A methionine on an exposed β-strand lay at the centre of the site addressed here on coenzyme PQQ synthesis protein D (PqqD) from Actinomycetes. An 83-residue minibinder paired its first strand with that strand and laid its third helix across the neighbouring sheet. All structures and changes in binding described here were predicted, and none was measured.

Target sequence: MEAMSKIALASHVVCRNTSGSLRMLFDRDKGVMYELNESASSVVGLLAERPQTLEELLDALTQEYDAPRNVLAEDVALLIEDFRNAGLVEVETVNREA

Starting binder: NFPLELLEAFEEELEREELTDVRLFRLIKRFMAKLGYDFKFYRVEGGRKVEFEEEEGEEEVYTEEQLRRIGEAFIEIMREILQ

This is the structural model for those sequences.
């Protein structure tokens, strides 16, 4: 049984609003700054509020964007994978039925 | 507190003159180097990272107002970290 995975900003990552809806991330372990585009900023903004599952992210994003859910799901999954590989997010599988 | 004094000096330099992309990121890189970091700046566009170049030929991407906001956000982060 696959549990719903929780996605969270890594504890060493700081998020700040920079201009309008745009955000930046700062990795205080590596000393690296990332300026995010609009779509990445939307995802990170949700994660900055609390850890989220992919479904929770998609629920919020489908209300904000006029794209099909399956398209958003692919884009978000790729973004999360890129951020996880860069050490910006952590993904934890949670078994809610255990 | 030496790191906080460095931050105050950085903040004063930021306010002294008009900002350009190169000037802001050069100031941040200099400040971070004093803290022991080799600072990198990336923009994320469609899953692609583009590293900022410090030298001439860099096309201006941000307005001065946007650069001020980025600098202010950086200062807020550093105050939080250095406390």

Each variant was made from the reference, the best design up to that point, and compared with it. All mutations were in the binder, and they were carried forward only when a variant became the reference.

## Variant 1: E80→M

Binder E80, on the third helix, formed a salt bridge with target R16. With E80→M, computed binding was essentially unchanged. The methionine lay against target V14, and this nonpolar contact may have offset the lost charge pair.

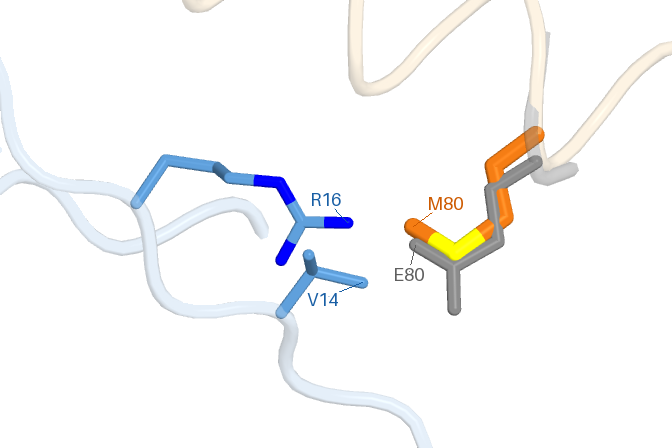
E80→M near target V14 and R16, with the old side chain in gray, the new one in orange and target residues in blue. The close-ups each come from a single predicted structure, whose polar contacts are dashed; only those that persist from model to model count as bonds in the text.

## Variant 2: I81→V

I81→V shortened a third-helix side chain that rested on target F26 and R28. The variant was predicted to bind more tightly and became the reference. Valine kept only the F26 contact, while binder F74 gained one with target M33, so the smaller residue may have let the helix settle differently.

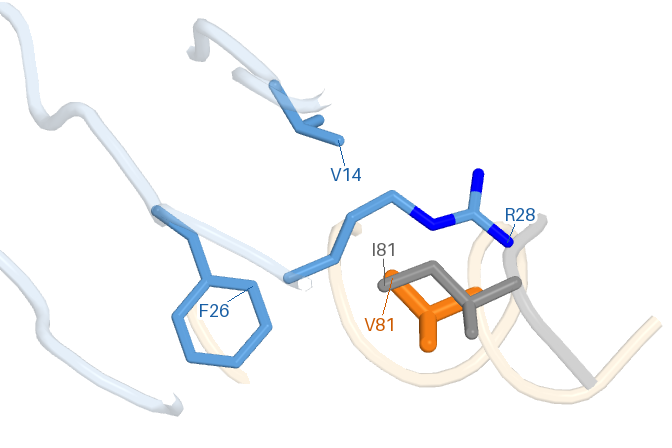
I81→V beside target V14, F26 and R28.

## Variant 3: R43→I

On the first strand, R43→I replaced an arginine that only grazed target E35. Computed binding went down. Isoleucine made equally little contact, though a loss of longer-range attraction to the glutamate could explain the decline.

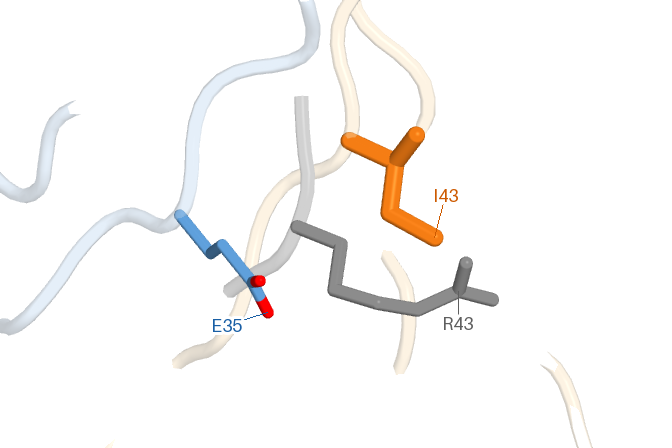
R43→I beside target E35.

## Variant 4: K40→R + R43→I

Binder K40 lay against target V32 and shared a backbone hydrogen bond with M33, while binder R43 skirted target E35. K40→R + R43→I scored below the reference. R40 kept the V32 contact without the backbone bond, and binder I70 reached target E35. Since R43→I was unfavorable alone, it may have sufficed here too.

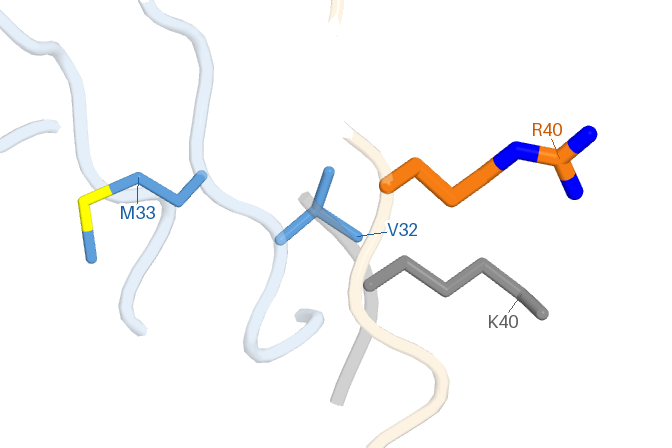
K40→R beside target V32 and M33.

## Variant 5: Y37→E + K49→R + I70→L + V81→A

Binder Y37 hydrogen-bonded to the backbone of target R28 and touched G31. Binder K49 brushed target Y34, and I70 and V81 met target M24 and F26, respectively. With all four mutated, the design was far less likely to bind, by the model. No reliable complex emerged, and the loss could not be assigned to one mutation.

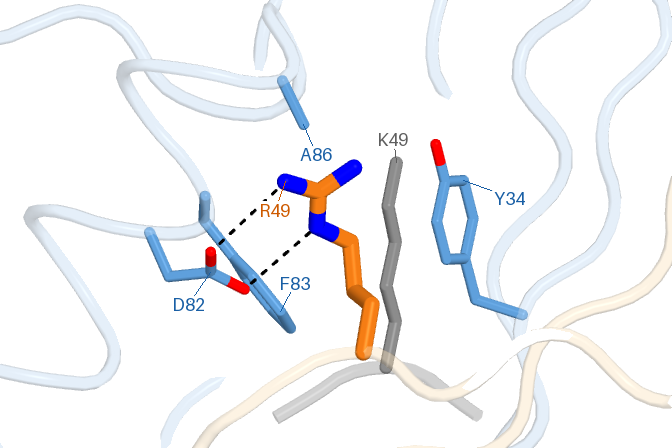
K49→R near target Y34, D82, F83 and A86.

## Variant 6: R48→Y + F74→Y

Binder R48 scarcely reached target D82, whereas F74 sat against target M33. R48→Y + F74→Y sent computed binding sharply down and left the binder's placement uncertain. A hydroxyl may have been poorly tolerated beside the nonpolar methionine, but neither mutation was tested alone.

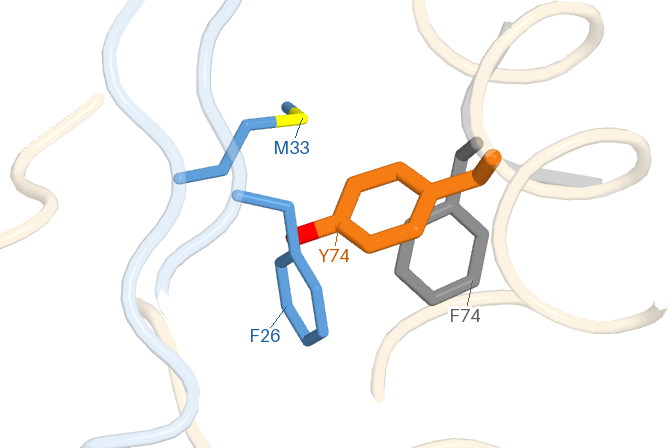
F74→Y near target F26 and M33.

## Variant 7: F39→T

F39→T removed a ring that contacted target M33 from the loop before the first strand. This variant was predicted to bind more weakly. Threonine hydrogen-bonded to the backbone of target G31 instead, apparently too little compensation for uncovering the methionine.

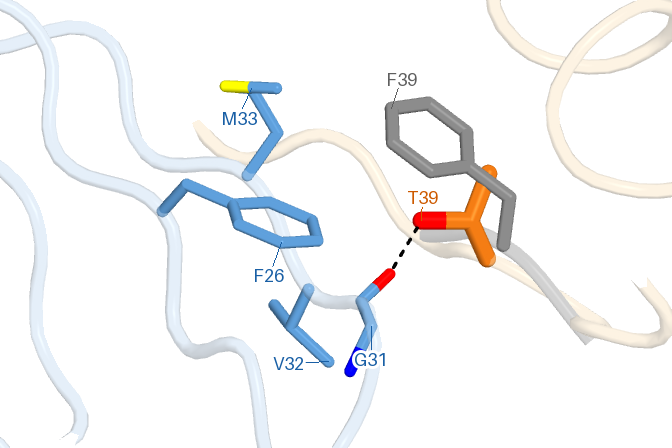
F39→T near target F26, G31, V32 and M33.

## Variant 8: F41→L + R69→H + I77→Y + E80→Q

Binder F41 touched target M33 and E35, and R69 lay against target T18, hydrogen-bonding to its backbone. Binder I77 spanned target V14, R16, F26 and M33, while E80 paired with R16. The quadruple variant scored far below the reference. It yielded no dependable complex, so crowding by tyrosine at the enclosed position 77 remained only one possible cause.

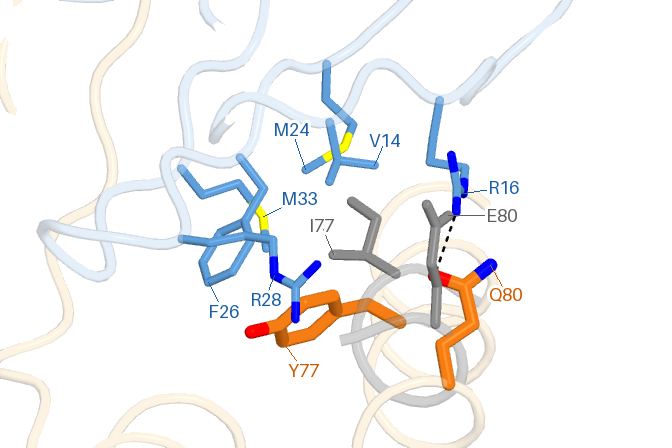
I77→Y + E80→Q near target V14, R16, F26 and M33.

## Variant 9: F41→Y + K49→M

F41→Y + K49→M altered the ring over target M33 and E35 and a second-strand lysine in marginal contact with target Y34. Computed binding rose greatly, making this the new reference.

Y41 kept both contacts, added target M24 and hydrogen-bonded to E35. M49 nestled among target Y34, D82, F83 and A86, a largely nonpolar patch that probably suited methionine better than a charged lysine. Binder R43 also closed on target E35, and V81 gained a backbone hydrogen bond to target R28. Either mutation, or both, could have produced the gain.

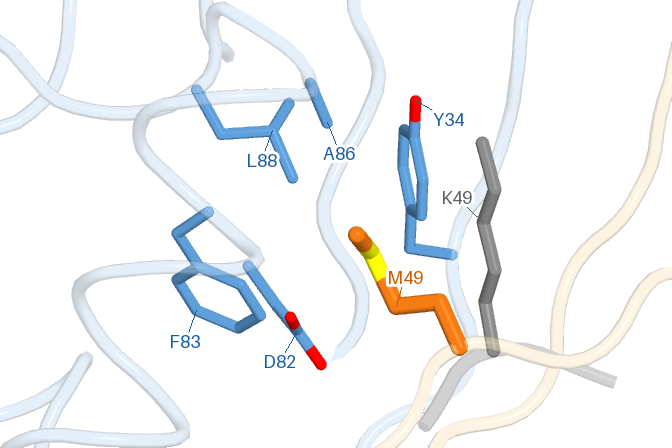
K49→M near target Y34, D82, F83, A86 and L88.

## Variant 10: M49→A + Y62→R

Binder M49 occupied that patch, and loop residue Y62 touched and hydrogen-bonded to target E35. With M49→A + Y62→R, predicted binding was much weaker. Alanine reached only target Y34, and R62 formed a salt bridge with E35. Binder V81 lost its bond to target R28, although A73 and I77 gained contacts with target T18 and M24, respectively. Vacating the patch was a plausible cause, but was not separated from the change at 62.

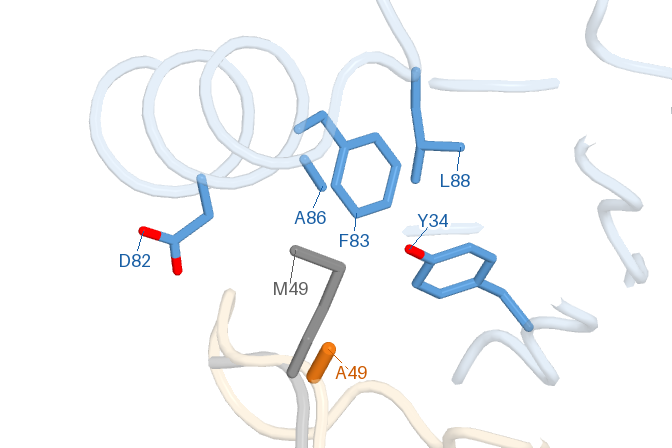
M49→A near target Y34, D82, F83, A86 and L88.

## Variant 11: K40→R + Y42→F + G46→D + E76→Q

Binder K40 and Y42 both touched target V32 and made backbone bonds to M33; Y42 also met target Y34 and the backbone of E35. Binder G46 and E76 lay at the fringes of target N37 and R16, respectively. The combined variant scored above the reference and replaced it.

R40 added a backbone bond to target G31, F42 preserved the tyrosine's contacts, D46 stayed peripheral, and Q76 settled against R16. Binder Y37 and A73 gained contacts with target R28 and T18, respectively. Longer strand pairing and closer helix packing may have helped, though no single mutation could be credited.

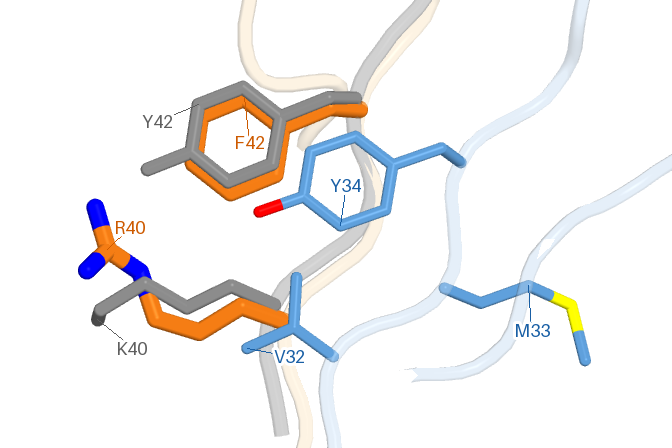
Y42→F + K40→R along target V32, M33 and Y34.

## Variant 12: F39→K + R69→S + I70→M + I77→Y

Binder F39 covered target M33, R69 grazed target T18, I70 met target M24, and I77 sat among target V14, R16 and F26. Mutating all four made binding far less likely, by the model, and no credible arrangement was found. A charge beside M33 or excess bulk at 77 could have been responsible; both variants containing I77→Y fared badly, but each carried other mutations.

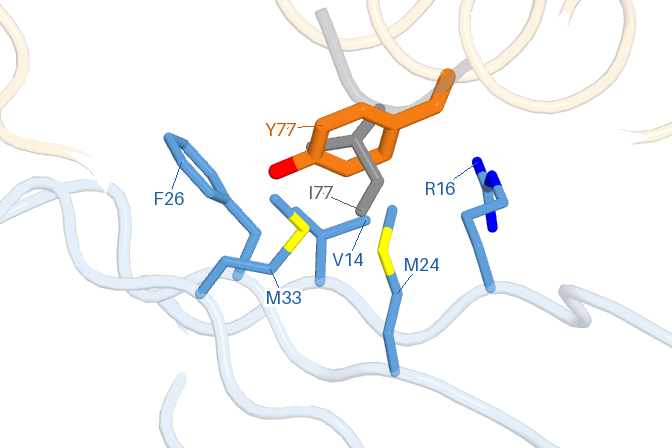
I77→Y near target V14, R16, M24, F26 and M33.

## Variant 13: K29→R

K29→R affected a second-helix residue with no persistent target contact. Computed binding held level. Arginine likewise stayed out of the interface, and a new contact between binder Y37 and target F26 brought no evident benefit.

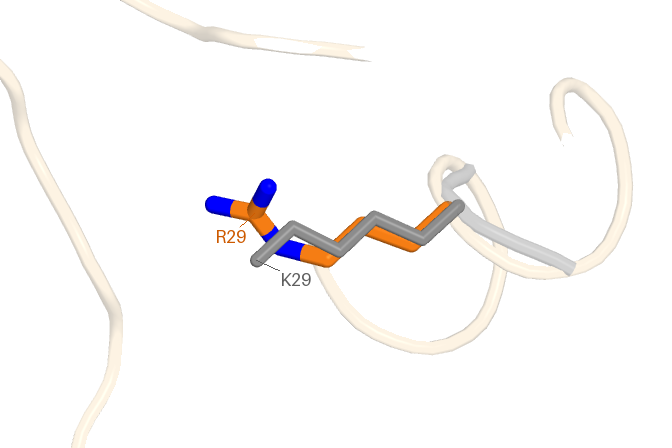
K29→R, with no target residue close enough to be drawn.

## Variant 14: F39→Y

F39→Y added a hydroxyl to the ring resting on target M33. The variant scored about the same as the reference. Tyrosine touched target F26 as well as M33, and binder I77 also reached M33. Set against the threonine result, this suggested that the ring was what mattered.

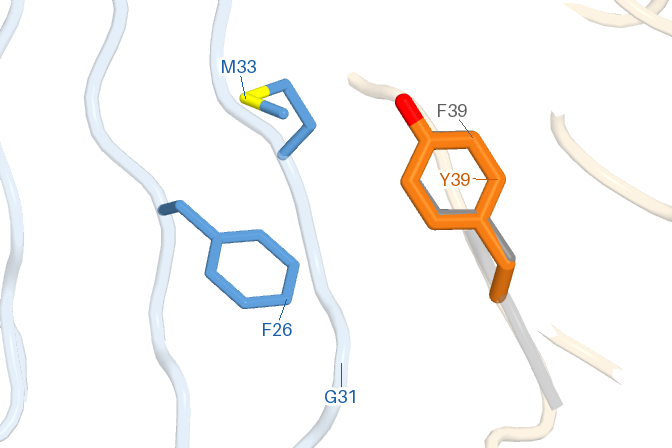
F39→Y near target F26, G31 and M33.

## Variant 15: A73→L + F74→H + Q76→Y + I77→V

Along the binder's third helix, A73, F74 and Q76 contacted target T18, M33 and R16, respectively, and I77 touched target V14, R16 and F26. Computed binding fell steeply when all four were changed. The reshaped helix face may no longer have matched the sheet, but there was no trustworthy complex to confirm this.

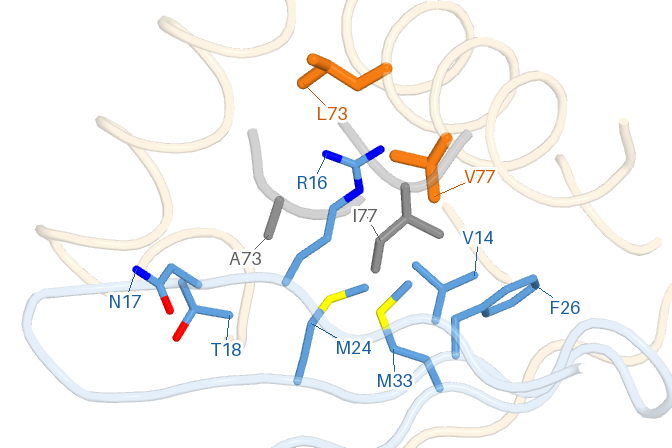
I77→V + A73→L near target V14, R16, T18, M24 and F26.

## Variant 16: R69→H

R69→H replaced a residue in glancing contact with target T18. By the model, the variant was about as likely to bind as the reference. Histidine lay against target T18 and S19, suggesting that extra contact at this edge counted for little.

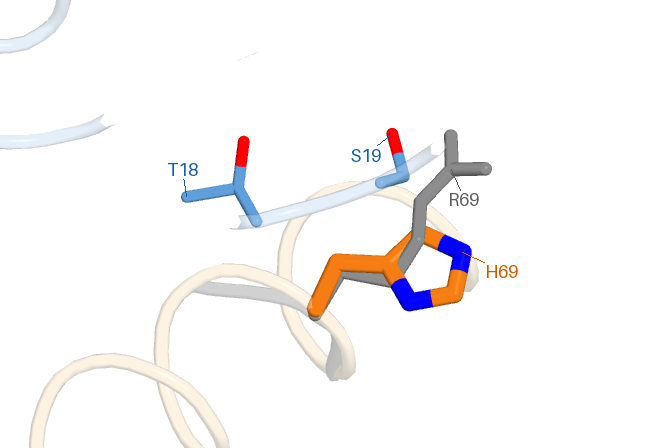
R69→H beside target T18 and S19.

## Variant 17: E80→T

In this reference, binder E80 touched target V14 in addition to its salt bridge with R16. E80→T left predicted binding much as it was. Threonine retained V14 and hydrogen-bonded to R16, again implying that the charge pair was replaceable.

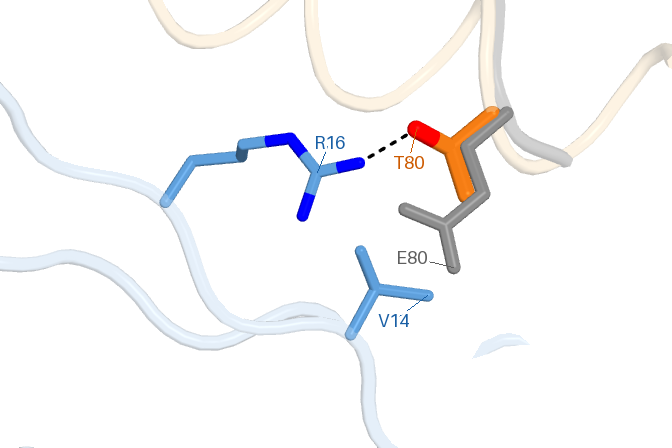
E80→T beside target V14 and R16.

## Variant 18: F39→M + E80→M

F39→M + E80→M removed the ring on target M33 and the glutamate beside target V14 and R16. The variant was predicted to bind far more weakly and could not be placed with confidence. Because E80→M alone had been neutral, albeit in an earlier background, loss of the ring was the likelier cause.

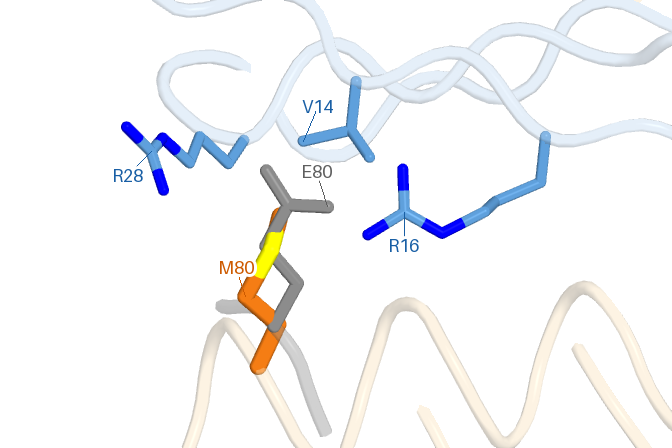
E80→M near target V14, R16 and R28.

## Variant 19: F74→M

F74→M exchanged another ring on target M33 for a flexible chain. It scored far below the reference. M74 still touched M33, but binder A73, I77 and M78 lost their respective contacts with target T18, V14 and F26. New contacts from binder F39 to F26 and R69 to T18 did not compensate. The rigid ring probably helped seat the whole helix.

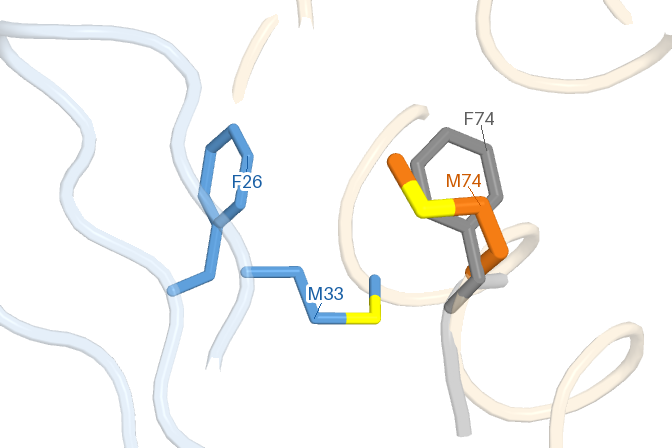
F74→M near target F26 and M33.

## The final design and the preferences of the site

Variant 11 was the best overall, carrying K40→R + F41→Y + Y42→F + G46→D + K49→M + E76→Q + I81→V relative to the start. It was predicted to bind far more tightly than the starting design, through a confidently modelled interface.

Final binder: NFPLELLEAFEEELEREELTDVRLFRLIKRFMAKLGYDFRYFRVEDGRMVEFEEEEGEEEVYTEEQLRRIGEAFIQIMREVLQ

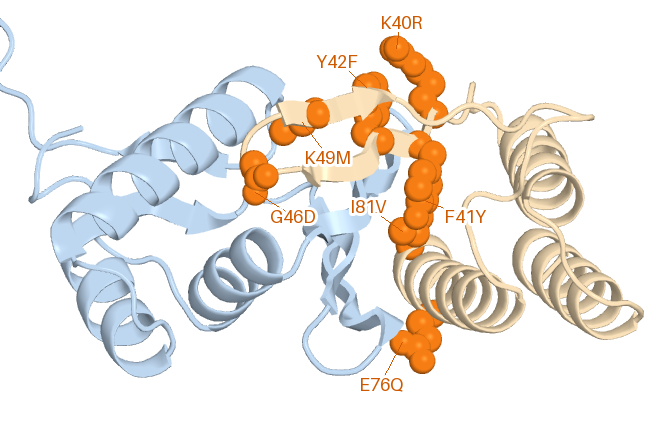
The final complex, with the target in pale blue, the binder in pale orange and side chains that differ from the start as orange spheres.

The predictions favored a binder whose residues 40 to 44 paired with the backbone of target G31, M33 and E35, and which surrounded M33 with aromatic rings. These were phenylalanine or tyrosine at binder position 39, phenylalanine at 74 and a tyrosine at 41 that also hydrogen-bonded to target E35. That tyrosine brought the largest gain jointly with methionine at 49, which reached the patch around target Y34, F83 and A86. Arginine was preferred to isoleucine at 43, and valine to isoleucine at 81, against target F26. Isoleucine remained at 77 in every reference, although its alternatives were tested only in combinations.

Binder positions 29, 69 and 80 tolerated the single mutations tried. The predictions disfavored giving up the rings at 39 and 74, even for another hydrophobic residue at 74. Less certainly, they argued against shortening the side chain at 49 or adding bulk or polarity to the buried face of the third helix.